The target is the flagellar transcriptional regulator FlhD from Burkholderia, possibly a single domain of it.

Target sequence: MAEQHDISSAIAEFNRSYLMLAKWLLLANRDEATRQLGISEKTASRIASLTLAQIDDLAAGGKLFCAFRDELAPGRA

Starting nanobody binder, numbered sequentially along the chain: QVQLQESGGGLVQPGGSLRLSCIASGRTSSIGDMGWFRQVPGKERTFVSGIILDDGFSYYVNSVKGRFTISRDRAKNTVYLQMNSLKPEDTAVYYCAALPSNANKLYWGQGTQVTVSS

This is the structural model for those sequences.
């Protein structure tokens, strides 16, 4: 795509927002955050312990961190 | 090691505005993020907004987007929450919080009451 670096920047910005919000929620209320984020307790521990520098590095990795939670998809029977 | 003090709460009518302030003191150089939570009696604290102190990147829950603006003054170690178009459901105790760059623990202020009623 002609805008590959623009897409990578958008992914990095989204990842940064996700990881920062996740860290805030996990540190404020671990159990509720884990349920809302749909992550394992092990993943919750890893996100909660990330430093800001580590979050910046992970966010810039080029791949989206969050994934579609199929159990929440509308129209399922 | 970090102390937070909120101010600016009060009673306002629906549609009104308030500006909350949070001053950090102590070992403030370790703080990476600051933000605001709110709590209604009988419920848990919920996230409202946060800001990365280094570059000013801010983020909000959907219910306050377009009405609340978080900002910082790094020289004063202060974060602000400008709350516009206030609704009765914004009534809560608002807590300032600080997230150190290298820690897995939040520091909390004592809270300031915001009441929106006619």
């Amino acid at each position: 795509m002609a805008e590959q670096h623009d897409i990578s920047s958008a992914i990095a910005e989204f990842n940064r927002s996700y990881l920062m919000l996740a860290k805030w929620l996990l540190l404020a209320n671990r159990d509720e955050a884990t349920r809302q984020l749909g992550i394992s307790e092990k993943t919750a521990s890893r996100i909660a312990s990330l430093t800001l520098a580590q979050i910046d590095d992970l966010a810039a990795g080029g791949k989206l961190f969050c994934a579609f939670r199929d159990e929440l998809a509308p129209g399922r029977a | 090691q970090v102390q937070l003090q909120e101010s600016g709460g009060g009673l306002v009518q629906p549609g009104g505005s308030l500006r909350l302030s949070c001053i950090a003191s102590g070992r403030t150089s370790s703080i990476g993020d600051m933000g605001w939570f709110r709590q209604v009696p009988g419920k848990e604290r919920t996230f409202v907004s946060g800001i990365i102190l280094d570059d000013g990147f801010s983020y909000y829950v959907n219910s306050v987007k377009g009405r609340f603006t978080i900002s910082r003054d790094r020289a004063k170690n202060t974060v602000y929450l400008q709350m516009n178009s206030l609704k009765p459901e914004d009534t809560a105790v608002y807590y300032c919080a600080a997230l150190p760059s290298n820690a897995n623990k939040l520091y909390w202020g004592q809270g300031t009451q915001v009441t929106v009623s006619s």

All structures and binding effects described here are computed predictions, and none has been measured.

## Mutant 1: position 55

Changing the binder's Asp55 to Val, in CDR2, leaves predicted affinity about the same. The starting design has no reliable modelled pose, so there are no earlier contacts to compare. In the mutant, Val55 only grazes the target's Arg16, whose charge it cannot complement. The starting design remains the running best.

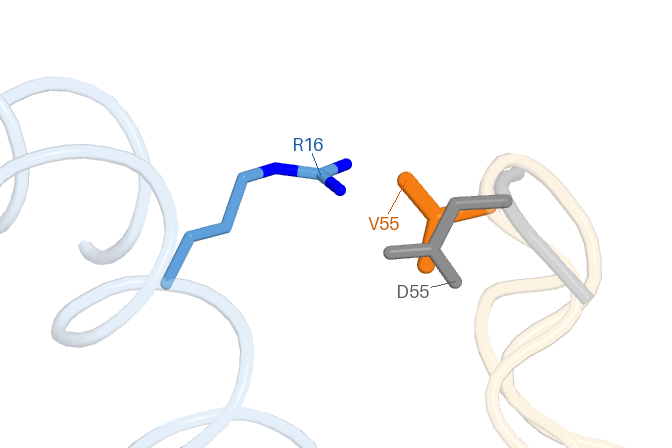
Asp55 to Val near the target's Arg16, with the old binder laid onto the new pose, the old side chain gray, the new one orange and target residues blue. In every panel, a dashed line is a polar contact in that particular model; the text follows the consensus of the predictions, so the two can differ.

## Mutant 2: position 52

The binder's Ile52 to Leu, also in CDR2, is predicted to have little effect on binding. Leu52 lies against the target's Arg16 and Met20, but these contacts bring no clear advantage over the start. The edit is dropped.

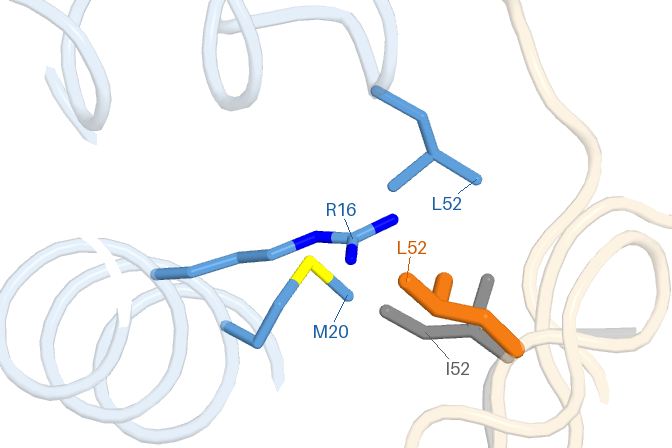
Ile52 to Leu, with the target's Arg16, Met20 and Leu52.

## Mutant 3: positions 59 and 97

With the binder's Tyr59 to Trp in CDR2 and Ala97 to Met in CDR3, predicted affinity holds steady. Trp59 rests on the target's Met20, Leu21 and Trp24, and Met97 also meets Trp24. These hydrophobic pairings look reasonable, and the contacts do not explain the lack of gain. Neither edit is kept.

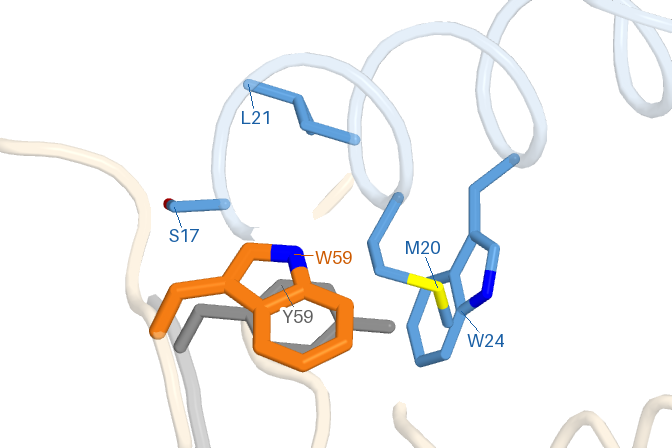
Tyr59 to Trp, with the target's Ser17, Met20, Leu21 and Trp24.

## Mutant 4: position 99

Shortening the binder's Leu99 to Val in CDR3 makes no appreciable difference to predicted binding. The complex is uncertain both before and after, so this says little about the side chain's preferred size. Leu99 stays.

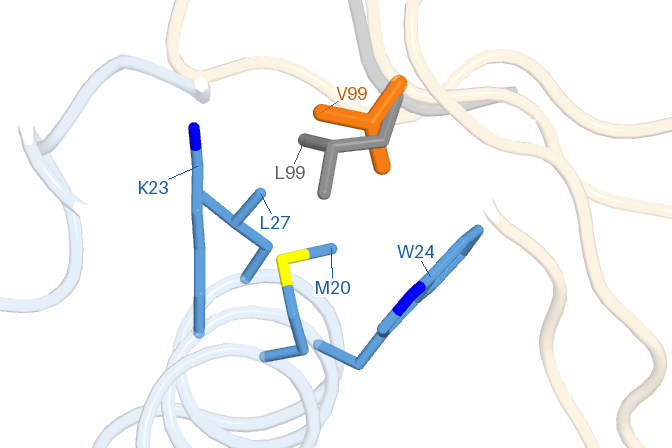
Leu99 to Val, with the target's Met20, Lys23, Trp24 and Leu27.

## Mutant 5: position 104

The binder's Asn104 to Asp leaves predicted affinity essentially unchanged. The edit adds a negative charge to CDR3 while preserving side-chain shape, but the binder still has no dependable placement from which to read contacts. It is set aside.

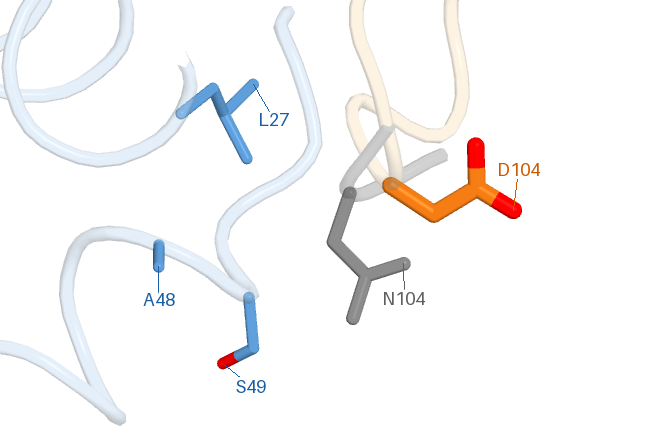
Asn104 to Asp, with the target's Leu27, Ala48 and Ser49.

## Mutant 6: position 102

Replacing the binder's Asn102 with Tyr is predicted to neither boost nor diminish binding. An aromatic ring gives CDR3 more surface to bury, yet the pose remains unresolved. The running best is still the starting design.

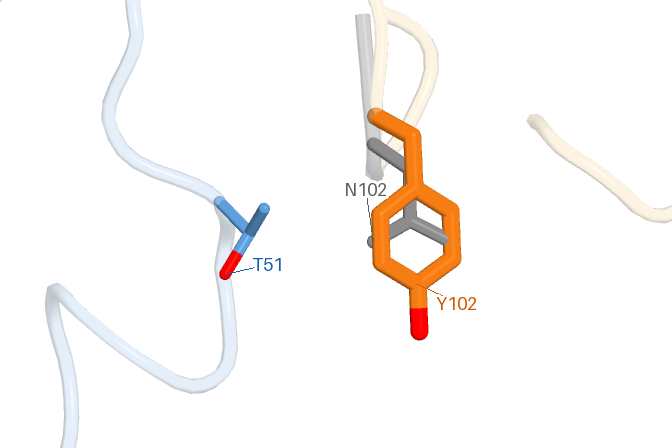
Asn102 to Tyr, with the target's Thr51.

## Mutant 7: position 59

With the binder's Tyr59 to Ile, predicted affinity increases greatly. The nanobody now has a credible pose, with Ile59 nestled against Ser17, Met20 and Leu21 on a target helix. A compact, branched hydrocarbon plausibly fits this patch better than a broad ring. That would also agree with the Trp59 result, although Met97 was present there too. This mutant becomes the running best.

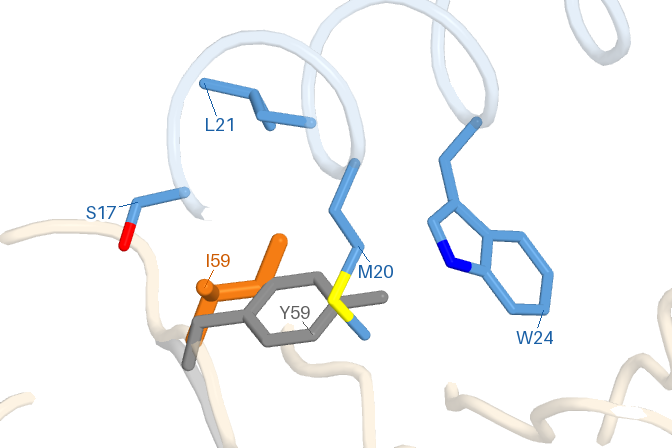
Tyr59 to Ile, with the target's Ser17, Met20, Leu21 and Trp24.

## Mutant 8: position 106

The binder's Leu106 to Ile, in CDR3, is predicted to boost binding. Both side chains sit against the target's Trp24, Leu27 and Ala28, so the contacts alone do not explain the gain. Branching closer to the backbone may suit this nonpolar surface or steady the loop. Ile106 joins Ile59 in the running best.

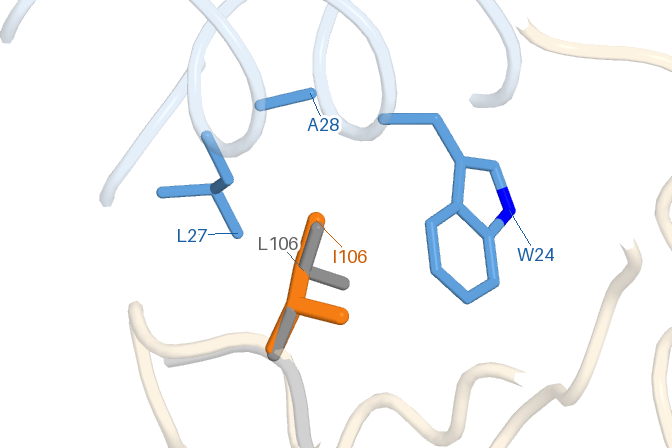
Leu106 to Ile, with the target's Trp24, Leu27 and Ala28.

## Mutant 9: position 55

Changing the binder's Asp55 to His is predicted to diminish binding sharply. In the running best, Asp55 forms a salt bridge with the target's Arg16, whereas His55 merely brushes the target's Asp56. The binder's Asp33 also loses its hydrogen bond to the target's Trp24.

The missing charge pair is the likely cause. Val55 also removed the charge, without a predicted cost, but from a design that had no settled pose to lose. Asp55 is retained.

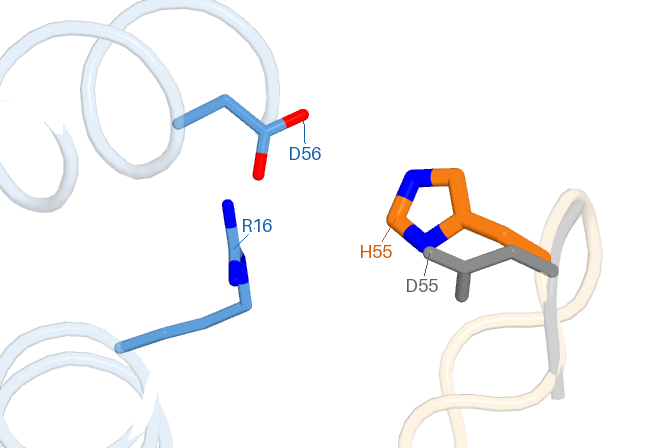
Asp55 to His, with the target's Arg16 and Asp56.

## Mutant 10: positions 51 and 99

Combining the binder's Ile51 to Tyr in CDR2 with Leu99 to Ile in CDR3 leaves predicted affinity roughly level. Position 51 has only glancing contact with the target's Met20 either way. Ile99 keeps leucine's packing on the target's Trp24 and Leu27 but no longer reaches Lys23, and the hydrogen bond from the binder's Asp33 disappears. The pair seems tolerated, though opposing effects could cancel. Neither edit is carried forward.

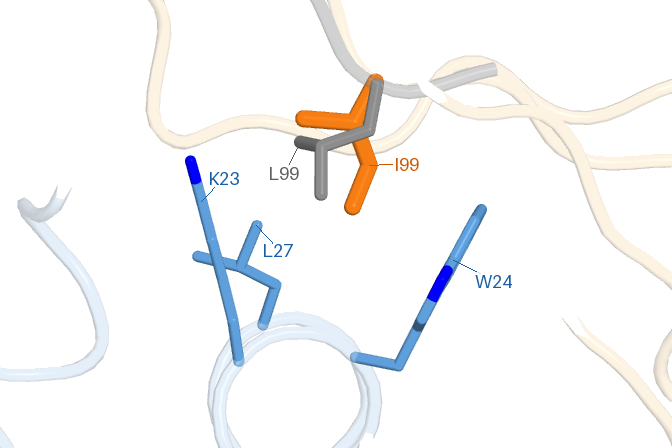
Leu99 to Ile, with the target's Lys23, Trp24 and Leu27.

## Mutant 11: position 33

Predicted binding is much the same after the binder's Asp33 to Asn, in CDR1. Asp33 both packs against the target's Trp24 and hydrogen-bonds to it, while Asn33 keeps only the packing. This suggests that neither the charge nor the hydrogen bond contributes much. The running best is unchanged.

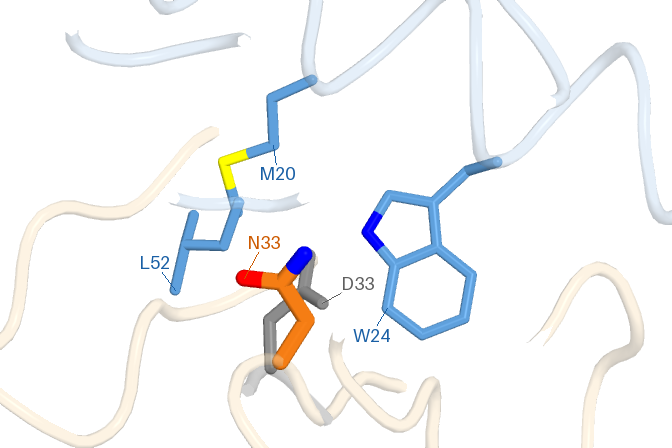
Asp33 to Asn, with the target's Met20, Trp24 and Leu52.

## Mutant 12: position 33

With the binder's Asp33 to Pro, predicted affinity decreases. Pro33 contacts the target's Met20 as well as Trp24, but the hydrogen bond goes, and the binder's Phe57 comes away from Met20. Since Asn33 shed the same bond without penalty, a likelier cause is that proline's rigid ring distorts the backbone or displaces Phe57. The edit is discarded.

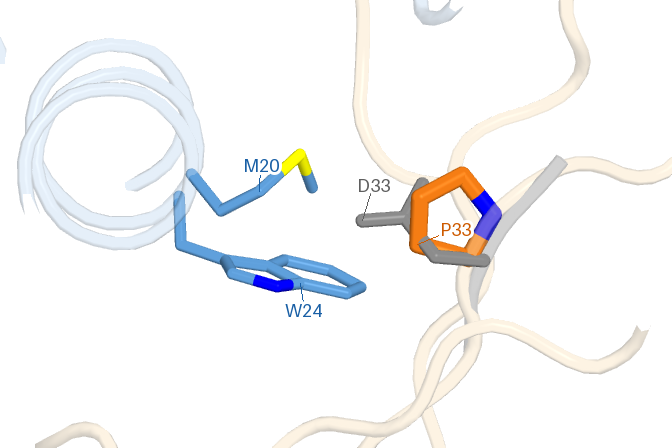
Asp33 to Pro, with the target's Met20 and Trp24.

## Mutant 13: position 99

Enlarging the binder's Leu99 to Phe brings a large decrease in predicted affinity. Like Ile99, Phe99 touches the target's Trp24 and Leu27 and gives up Lys23, but here the surroundings rearrange. The binder's Phe37 and Ala97 leave Trp24, and its Ile59 leaves Met20.

In exchange, the binder's Asp33 gains contact with Met20 and a salt bridge to Lys23, and its Phe47 reaches the target's Leu25. These do not compensate, which suggests that the bulky ring pushes the central packing out of place. Leu99 stays.

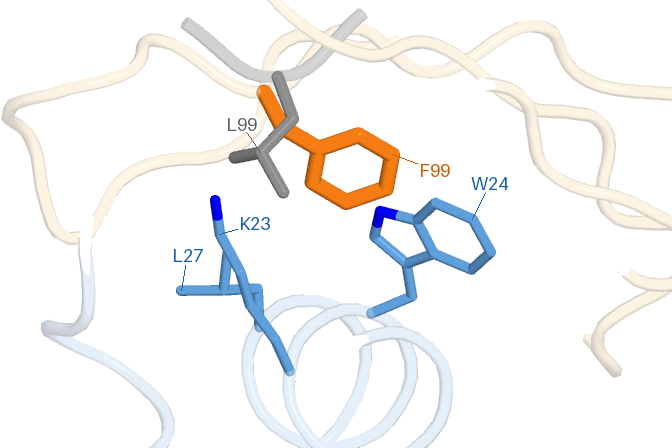
Leu99 to Phe, with the target's Lys23, Trp24 and Leu27.

## Mutant 14: position 55

The binder's Asp55 to Glu is predicted to diminish binding. The salt bridge to the target's Arg16 survives, but the longer side chain brings its negative charge near the target's Asp56. The binder's Asp33 again loses its hydrogen bond, which appeared dispensable in mutant 11, so repulsion is the more plausible explanation. The shorter Asp is kept.

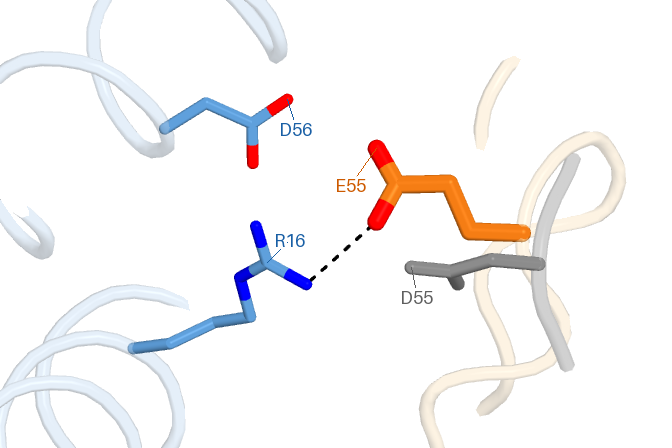
Asp55 to Glu, with the target's Arg16 and Asp56.

## Mutant 15: position 57

When the binder's Phe57 changes to Leu in CDR2, predicted affinity decreases steeply. The phenyl ring spans the target's Glu13, Arg16, Ser17 and Met20, whereas Leu57 reaches only Arg16. The hydrogen bond from the binder's Asp33 is lost as well. A broad, flat side chain seems necessary to cover this stretch of helix, and Phe57 remains.

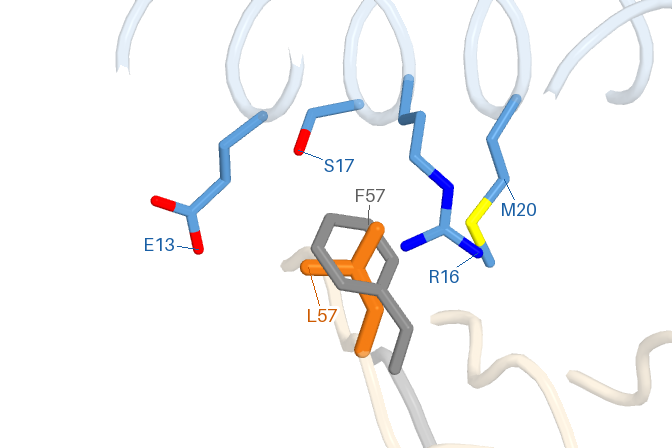
Phe57 to Leu, with the target's Glu13, Arg16, Ser17 and Met20.

## Mutant 16: positions 52 and 101

Together, the binder's Ile52 to Thr in CDR2 and Ser101 to Glu in CDR3 are predicted to boost binding. The smaller Thr52 stays on the target's Met20 but withdraws from the target's Leu52. Glu101 preserves serine's backbone-to-backbone hydrogen bond with that leucine, and now also packs against it and hydrogen-bonds to the backbone of the target's Ala53.

The binder's Asp33 and Leu99 also gain contact with the target's Leu52, while losing Trp24 and Lys23, respectively. The binder's Asp54 comes near the like-charged target Asp56. Closer engagement around the target's Leu52 and Ala53 may outweigh these drawbacks, but neither edit can be credited alone. Both enter the running best.

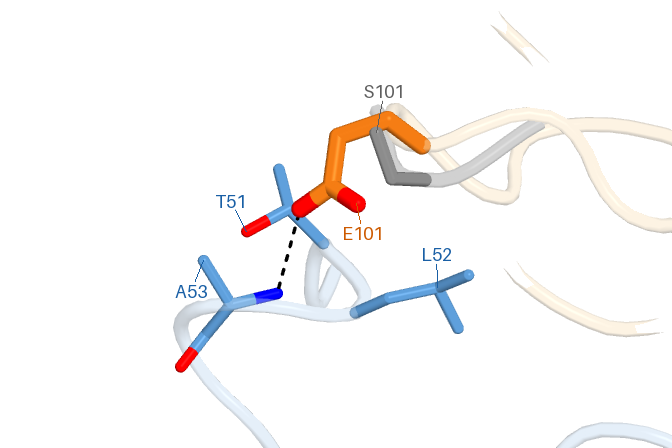
Ser101 to Glu, with the target's Thr51, Leu52 and Ala53.

## The resulting design

Mutant 16 is the best overall, carrying Ile52 to Thr, Tyr59 to Ile, Ser101 to Glu and Leu106 to Ile. Its interface is modelled with confidence, and its predicted affinity is far above that of the start.

Final sequence: QVQLQESGGGLVQPGGSLRLSCIASGRTSSIGDMGWFRQVPGKERTFVSGITLDDGFSIYVNSVKGRFTISRDRAKNTVYLQMNSLKPEDTAVYYCAALPENANKIYWGQGTQVTVSS

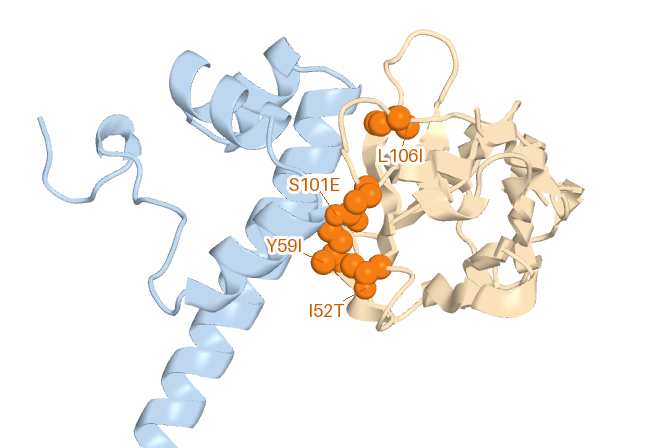
The whole final complex, with the target pale blue, the binder pale orange and side chains that differ from the start as orange spheres.

## What the target wants from a binder

The predictions favor close hydrophobic packing along the target helix from Glu13 to Ala28. In CDR2, they favor an aromatic Phe57 across the target's Glu13, Arg16, Ser17 and Met20, with a compact Ile59 over Ser17, Met20 and Leu21. Further along, the binder's Ile106 covers Trp24, Leu27 and Ala28. Its Ala97, aliphatic Leu99 and framework residues Phe37 and Phe47 also gather around the target's Trp24.

Among polar contacts, they favor a short acid at binder position 55, which pairs with the target's Arg16 while staying clear of Asp56. The binder's Thr52 and Glu101 are favored as a pair, with Glu101 hydrogen-bonded to the backbone of the target's Leu52 and Ala53. The hydrogen bond from the binder's Asp33 to the target's Trp24 appears optional.

On the binder, the predictions argue against His or Glu at 55, shrinking Phe57 to Leu, a bulky ring at 99 and proline at 33. New contacts, even a salt bridge, are not expected to help if they come at the expense of packing on the target's Met20 and Trp24.